# Mutating a nanobody against a DUF4911 domain-containing protein

The target is a DUF4911 domain-containing protein from Halobacteroidaceae: MTSTSIIKIKVPKQELAFIDKIIKAYEGLAMVTVIGTEGEIGLLRLEVTSGTKEDILKIIKDLQKKVNLEIVKK

The starting binder, a nanobody numbered sequentially along its chain: EVQLVESGGGVVQPGGSLRLSCAASGSSFEILVMAWYRQAPGKQRELVALITFTDLIYSADSVKGRFTISRVNAKDTVYLQMNSLRPEDTALYYCYMLIKRGGSYEEYWGQGTLVTVSS

Predicted structure:
């Protein structure tokens, strides 16, 4: 059974375009939506499947090494 | 201003090997993602392998263990080593790079190099 779940992340708003593009380069792993901004913080919604969630979390954790990125909802 | 030059495609027998290369030319850029995609006739383009500026590697399940992506930063070059080639690997292979330039993020695609695997 394939199900979907939502990961929400916060990044500095100047990094929104970078994060959006780099995740989209992993064609088919997640559907990425920029939800909006609150002040200097950008919000991204990542829709994943049970089959892609682990890969996406690995990518996000690697990006946290270079970007101030917070996982808000898994 | 940025150009991607691909090479290394060709015709090989099943079980053979090929090495694709792609170099970015130009100045004043930082390469964030390098990847290889492929498209067989009548099929959608698919990601084959990807490497990031942090050296995190991703490969499609269909090529894991057979294809290896690598890069040489000093030459702005990405490689795809393709081993144990199968007829289903036949496709037009495209180089992709996500590049940061002057505060902007730009996507670049190569023109494609054909790989044909047949006996």
């Amino acid at each position: 059974m394939t199900s979907t779940s939502i990961i929400k992340i916060k990044v500095p708003k100047q990094e929104l375009a970078f994060i959006d593009k780099i995740i989209k380069a992993y064609e088919g792993l997640a559907m990425v939506t920029v939800i909006g901004t609150e002040g200097e913080i950008g919000l991204l919604r990542l829709e994943v499947t049970s089959g892609t969630k682990e890969d996406i979390l690995k990518i996000i954790k690697d990006l946290q090494k270079k970007v101030n990125l917070e996982i808000v909802k898994k | 201003e940025v150009q991607l030059v691909e090479s290394g495609g060709g015709v090989v027998q099943p079980g053979g090997s090929l090495r694709l290369s792609c170099a970015a030319s130009g100045s004043s850029f930082e390469i964030l993602v390098m990847a290889w995609y492929r498209q067989a006739p009548g099929k959608q383009r698919e990601l084959v392998a990807l490497i990031t500026f942090t050296d995190l590697i991703y490969s499609a399940d269909s090529v894991k263990g057979r294809f290896t992506i690598s890069r040489v930063n000093a030459k702005d070059t990405v490689y795809l080593q393709m081993n144990s080639l199968r007829p289903e690997d036949t496709a037009l292979y495209y180089c992709y790079m996500l590049i940061k330039r002057g505060g902007s993020y730009e996507e670049y695609w190569g023109q494609g190099t054909l790989v044909t695997v047949s006996s």

All structures and binding effects here are computed predictions, not laboratory measurements.

Step 1. Against the target, the variant with L50→M, L56→F and L98→T is predicted to perform far worse than the starting binder. The binder's L50 packs on target A25 and Y26, its L56 on target I59 and D62, and its L98 on target K21 and I22. The variant has no reliable placement, so we cannot tell which leucine is missed most.

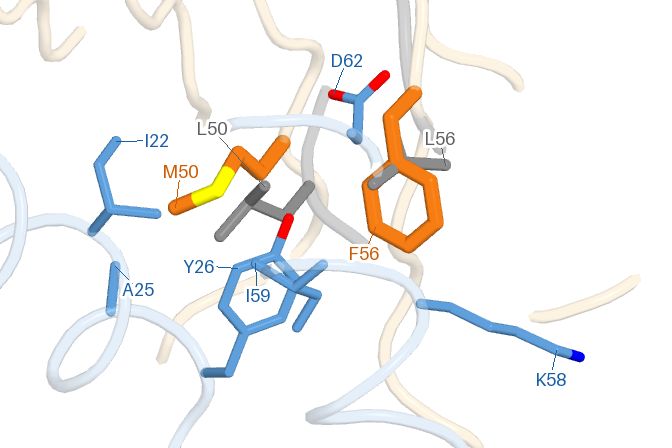
L56→F and L50→M near target I22, A25, Y26, I59 and D62, with old side chains gray, new ones orange and target residues blue. The close-ups each come from a single predicted structure, whose polar contacts are dashed; only those that persist from model to model count as bonds in the text.

Step 2. The predicted effect of Y58→N and L98→Y on binding is strongly detrimental. The binder's Y58, in CDR2, rests on target Y26 and L29, and a small polar asparagine probably cannot replace that ring. Tyrosine may also be too bulky at CDR3 position 98. No dependable complex emerges to distinguish these explanations.

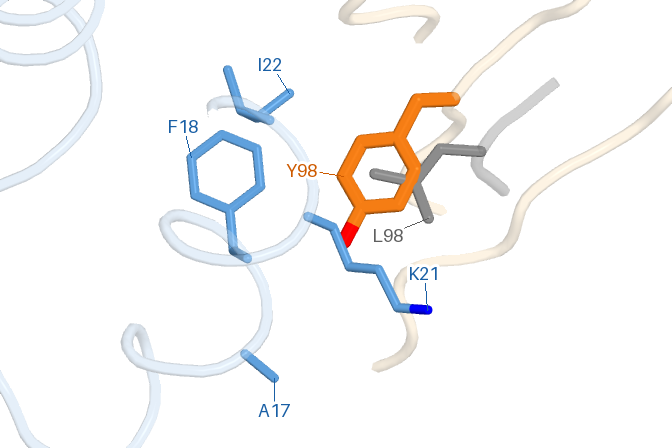
L98→Y beside target A17, F18, K21 and I22.

Step 3. When it comes to L50→P, F53→D and L56→F, predicted binding gets much worse. All lie in CDR2, where the original F53 packs on target F18 and K66. Proline could distort the backbone, and aspartate trades an aromatic surface for a charge, but the variant's pose is too uncertain to check either idea.

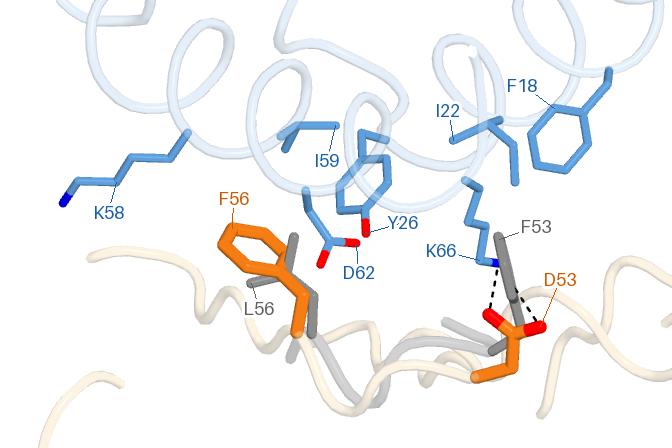
L56→F and F53→D, with target F18, I22, I59, D62 and K66.

Step 4. With L32→D in place, the target is predicted to be engaged better than by the running best, so far the starting binder. Leucine at this CDR1 position packs on target F18. Aspartate keeps that contact and adds a salt bridge to target K66, which probably explains the gain. The mutation is carried forward.

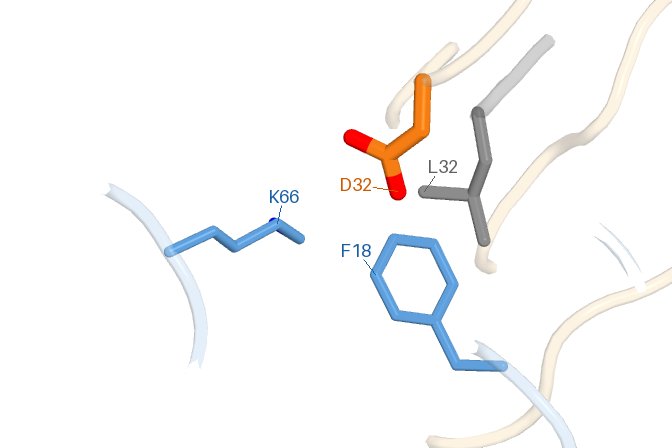
L32→D beside target F18 and K66.

Step 5. Looking at F53→L and Y105→W, the computed binding verdict is very unfavorable. In the running best, F53 leans on target K66, and Y105 in CDR3 on target F18. Both replacements are hydrophobic, yet the variant finds no convincing pose, which suggests that shape matters at one or both sites.

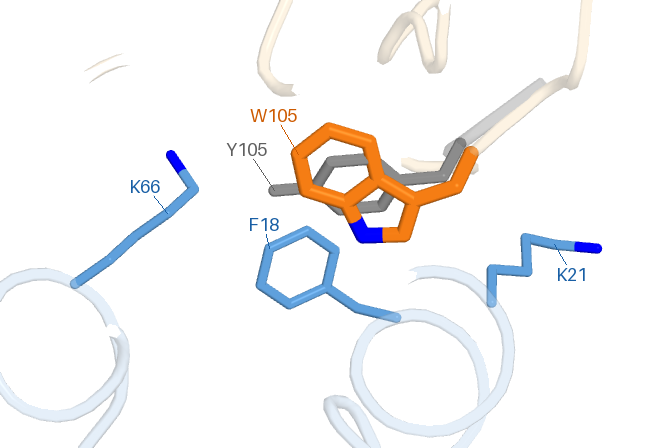
Y105→W laid onto the earlier design's pose, with target F18, K21 and K66.

Step 6. F53→H, T54→H and L56→Y are predicted to render the binder far less potent at binding than the running best. They replace a CDR2 stretch that touches target I59, D62 and K66, including the hydrogen bond from T54 to target D62. The new rings may crowd this helix, though no trustworthy pose confirms it.

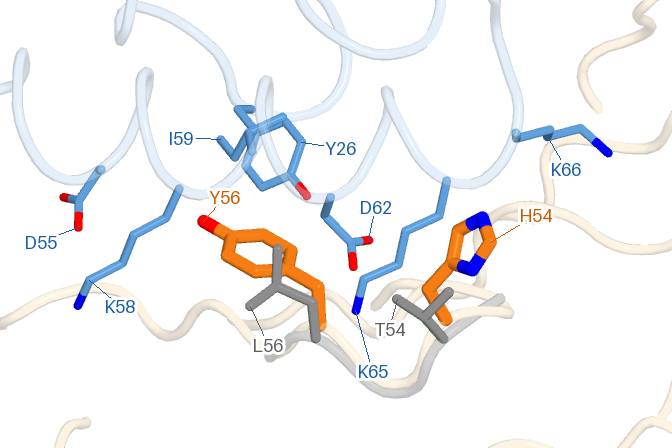
L56→Y and T54→H laid onto the earlier design's pose, near target K58, I59, D62 and K65.

Step 7. Against the target, the L50→D variant is predicted to perform far worse than the running best. This mutation alone leaves the binder without a reliable pose. The leucine covers target A25 and Y26, so aspartate probably loses nonpolar packing and buries a charge. Unlike position 32, this site has no lysine among its target contacts to compensate.

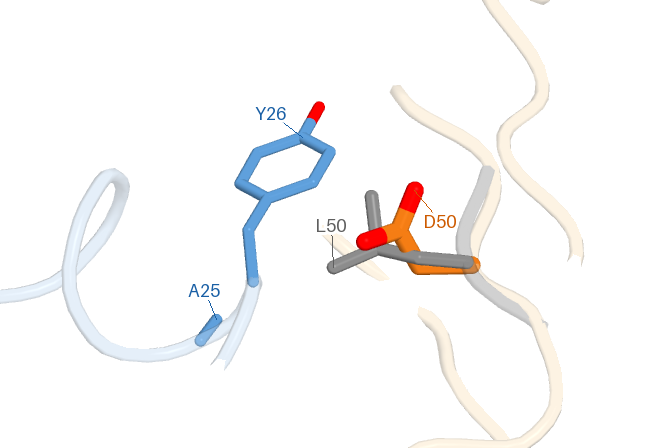
L50→D laid onto the earlier design's pose, beside target A25 and Y26.

Step 8. The predicted effect of T52→N and T54→S on binding is favorable. Both CDR2 threonines hydrogen-bond to target D62, as do their replacements, although serine gives up the packing there. Meanwhile, the binder's F53 gains contact with target I22 and L63. Removing the branched side chains may let that ring settle more closely. Neither mutation can be credited alone, and both join the running best.

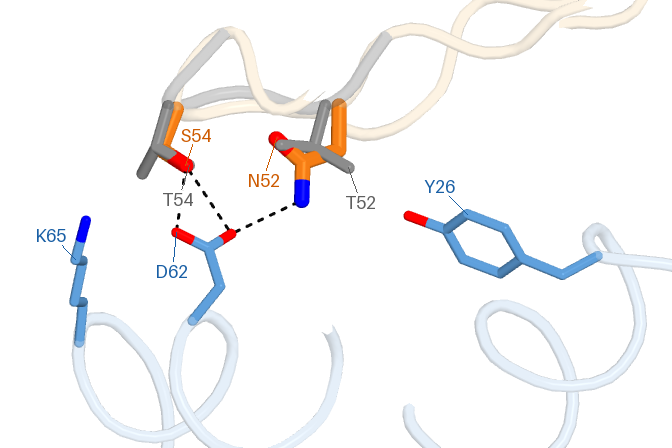
T52→N and T54→S near target Y26, D62 and K65.

Step 9. When it comes to Y58→R and Y105→K, predicted binding gets much worse. The binder's Y58 lies against target Y26, L29 and D55, and its Y105 against target F18. Flexible, charged side chains are probably poor substitutes for flat rings on these largely nonpolar surfaces. The model cannot place this variant with confidence.

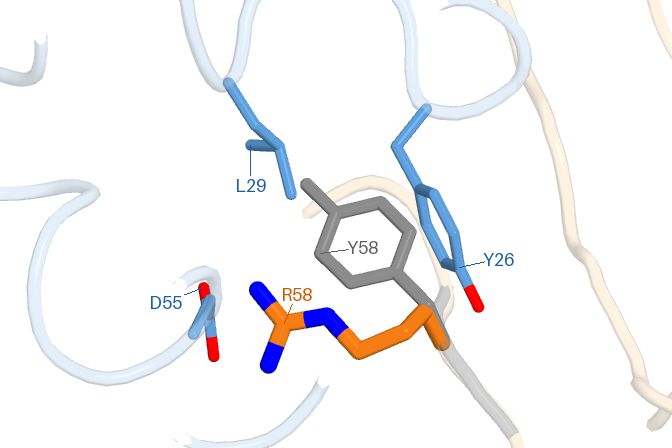
Y58→R laid onto the earlier design's pose, with target Y26, L29 and D55.

Step 10. With F53→Y, Y96→D and L98→V in place, the target is predicted to be engaged far less well than by the running best. The binder shifts pose. Its residue 53 leaves target I22, L63 and K66 for Q14 and E15, hydrogen-bonding to E15. Its residue 98 leaves target F18, K21 and I22 for A17. In CDR3, D96 forms a salt bridge with target K21, which tyrosine only grazed. The new polar contacts apparently cannot repay the lost packing.

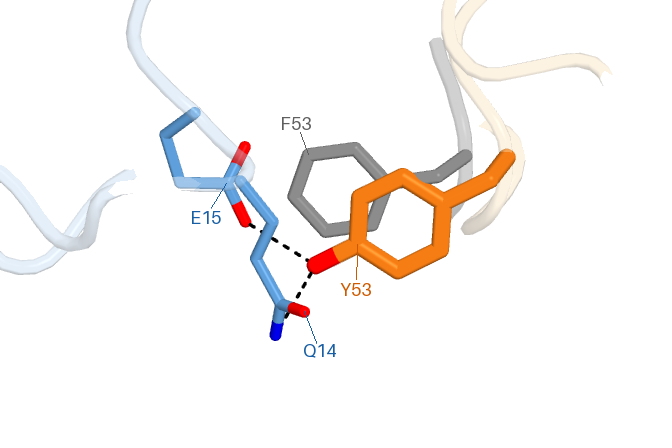
F53→Y near target Q14 and E15, with the old binder laid onto the new pose.

Step 11. Looking at I99→V, the computed binding verdict is about neutral. Neither side chain at this CDR3 position steadily touches the target. Elsewhere, the binder's K100 gains contact with target E15 and F18, and its Y105 with target A17. Its E30 loses a salt bridge to target K66, and its F53 loses target I22. These shifts may cancel, and the running best keeps isoleucine.

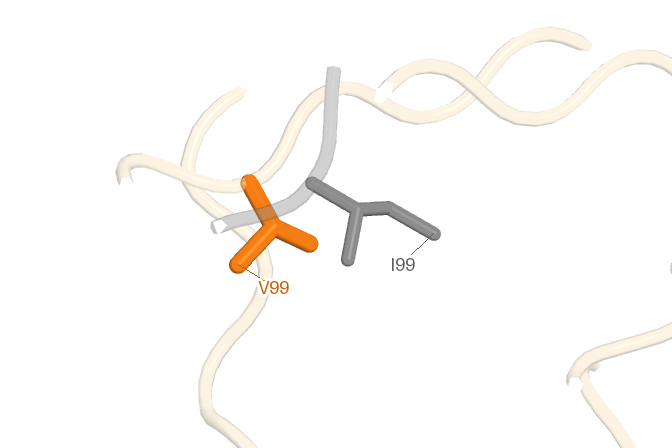
I99→V, with no target residue close enough to be drawn.

Step 12. F53→S is predicted to render the binder far less potent at binding than the running best. Phenylalanine packs on target I22, L63 and K66, whereas serine makes no lasting contact and the binder moves to a different pose. Because this is the only mutation, it is good evidence that the ring helps anchor the modelled complex.

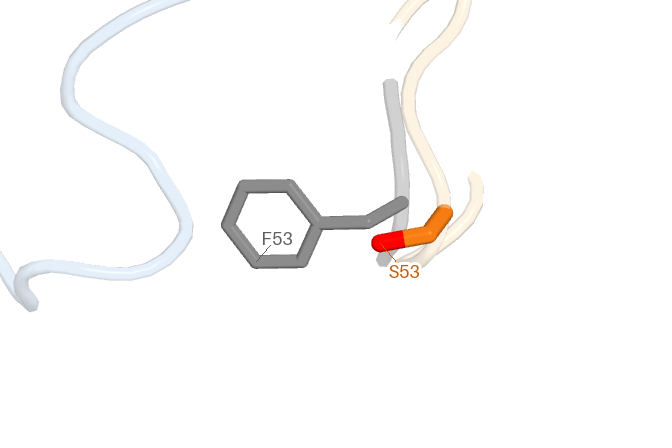
F53→S with the old binder laid onto the new pose and no target residue close enough to be drawn.

Step 13. Against the target, the variant with D32→Y, N52→H and E107→D is predicted to perform far worse than the running best. The binder's Y32 still touches target F18 and K66 but cannot form the salt bridge, and its F53 loses target I22. Yet H52 keeps the hydrogen bond to target D62 and adds one to target Y26, D107 in CDR3 turns packing on target K21 into a salt bridge, and Y105 hydrogen-bonds to target E15. The losses may contribute, but the contacts do not fully explain so large a drop.

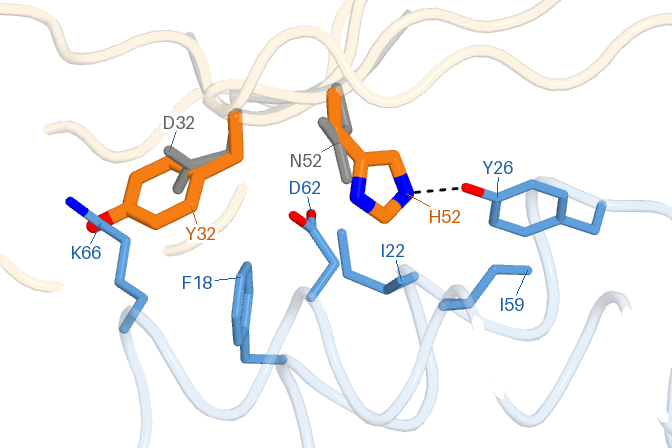
N52→H and D32→Y, with target F18, I22, Y26, D62 and K66.

Step 14. The predicted effect of E30→N, Y96→Q and L98→Y on binding is strongly detrimental, and no credible pose remains. Asparagine removes the CDR1 charge that pairs with target K66, while the binder's Y96 has little contact to lose, merely brushing target K21 and A25. As in step 2, tyrosine may not fit where the binder's L98 meets target F18, K21 and I22.

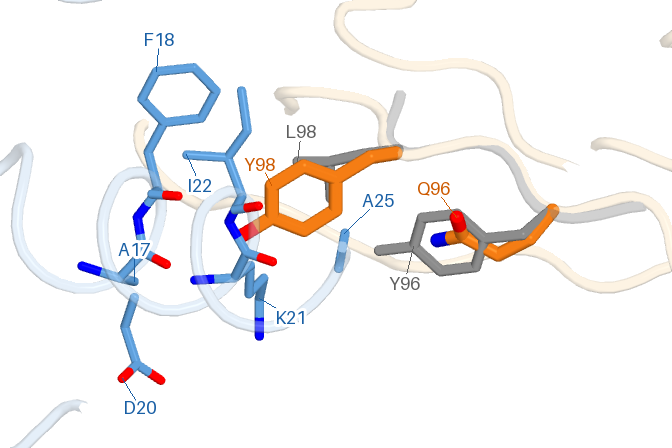
L98→Y and Y96→Q laid onto the earlier design's pose, near target F18, K21, I22 and A25.

Step 15. When it comes to F53→L and Y58→D, predicted binding gets much worse. CDR2 loses the ring on target I22, L63 and K66 and the ring on target Y26, L29 and D55. Aspartate might also be repelled by target D55, but without a dependable pose this remains a guess.

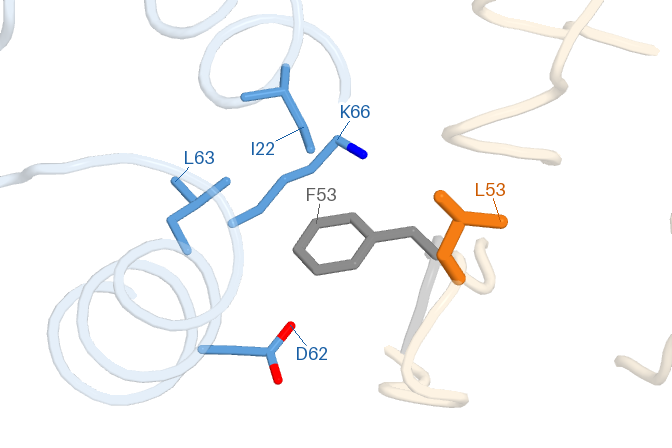
F53→L laid onto the earlier design's pose, with target I22, D62, L63 and K66.

Step 16. With S54→E, G102→R and E106→L in place, the target is predicted to be engaged better than by the running best. The binder's E54 trades serine's hydrogen bond to target D62 for a salt bridge with target K65, packing on both despite the like charge of D62. Its CDR3 positions 102 and 106 make no steady contact before or after. Elsewhere, its K100 gains a salt bridge to target E15, and its D32 and L47 add packing on target K66 and E27, respectively. Its E30, F53 and L56 lose contact with target K66, I22 and D62, respectively. The new salt bridges plausibly help, but no mutation is tested alone. All three are carried forward.

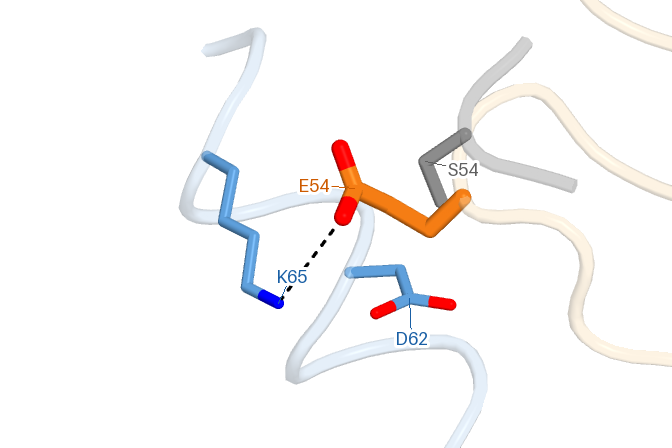
S54→E beside target D62 and K65.

Step 17. Looking at F53→L, L98→S and Y105→S, the computed binding verdict is very unfavorable. The pose changes, and the binder's residue 53 no longer holds target D62, L63 and K66. Its L98 and Y105 together cover target A17, F18, K21 and I22, but of the serines only S98 even grazes the target, at K21. The smaller side chains probably leave too little surface to hold the original arrangement.

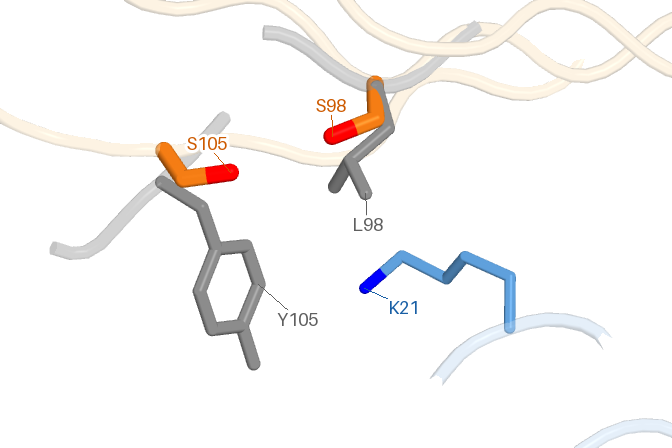
L98→S and Y105→S near target K21, with the old binder laid onto the new pose.

Step 18. S104→V is predicted to render the binder less potent at binding than the running best. This CDR3 serine lightly touches target Q14, A17 and F18, while valine makes no steady contact. The binder's K100 loses its salt bridge to target E15 and its packing on target F18 and K66. Its E30, F53 and Y96 gain contact with target K66, I22 and A25, respectively, apparently without making up the difference. The branched valine may reshape the loop.

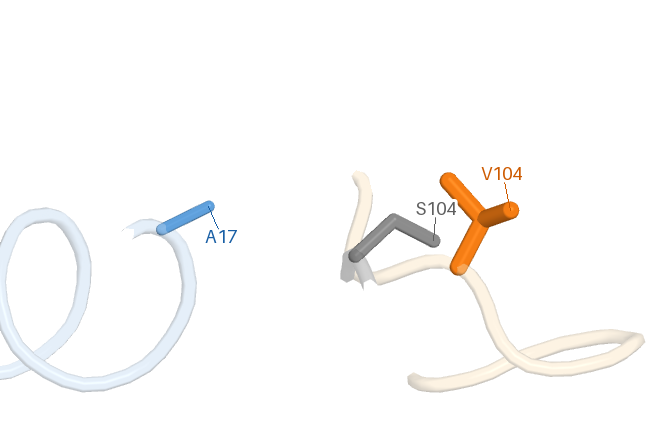
S104→V near target A17.

Step 19. Against the target, the variant with E54→T, L98→K and K100→R is predicted to perform far worse than the running best. Threonine cannot keep the salt bridge to target K65, and lysine puts a positive charge beside target K21 and the nonpolar F18 and I22. Arginine preserves the charge that pairs with target E15 but changes its shape. No reliable pose shows which matters most.

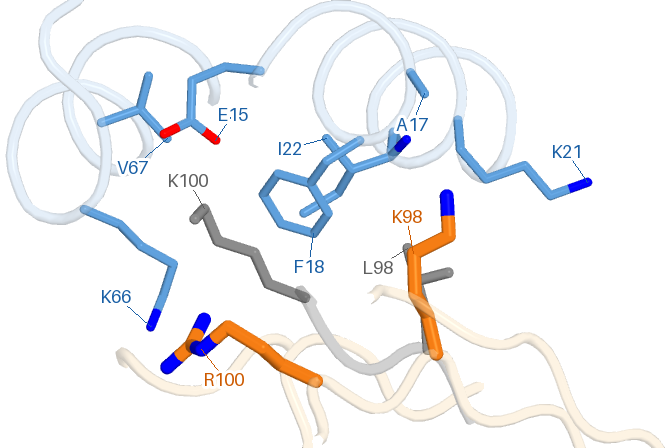
L98→K and K100→R laid onto the earlier design's pose, with target E15, F18, K21, I22 and K66.

The best design overall comes from step 16. It carries L32→D, T52→N, T54→E, G102→R and E106→L, has a confidently modelled interface, and is predicted to bind far better than the starting binder.

Its sequence is: EVQLVESGGGVVQPGGSLRLSCAASGSSFEIDVMAWYRQAPGKQRELVALINFEDLIYSADSVKGRFTISRVNAKDTVYLQMNSLRPEDTALYYCYMLIKRRGSYLEYWGQGTLVTVSS

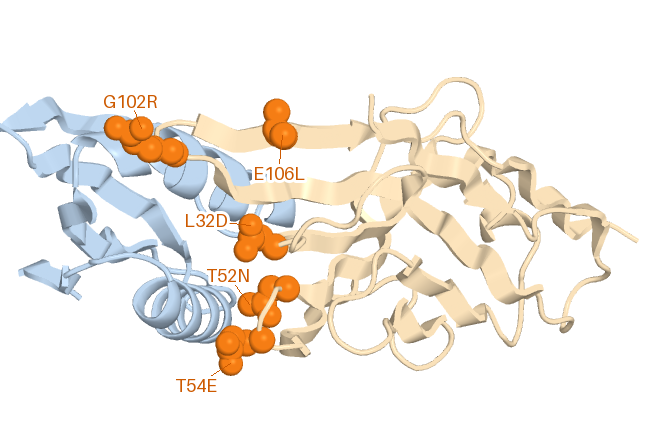
The whole final complex, with the target pale blue, the binder pale orange and side chains that differ from the start as orange spheres.

For this target, the predictions favor a hydrophobic center on the binder. The clearest cases are L50 on target A25 and Y26, and F53 on target L63 and K66, since a single polar replacement at either is very costly. The binder's L56 on target I59, Y58 on target Y26 and L29, and L98 and Y105 around target F18 and K21 also look worth keeping, though they are only changed in combinations. Its V33 on target I22, and framework Y37 and L47 along target A25 to E27, contribute contacts but are never varied.

Around that center, the predictions favor polar side chains matched to the target's charges. The binder's D32 pairs with target K66, its E54 with target K65, its K100 with target E15 and its E107 with target K21, while its N52 hydrogen-bonds to target D62. Of these, only D32 shows its benefit in isolation.

The predictions argue against burying a charge at binder position 50, stripping the ring from position 53, or putting valine in place of S104. They also discourage resizing several packing residues at once, and trading the central packing for new salt bridges or hydrogen bonds.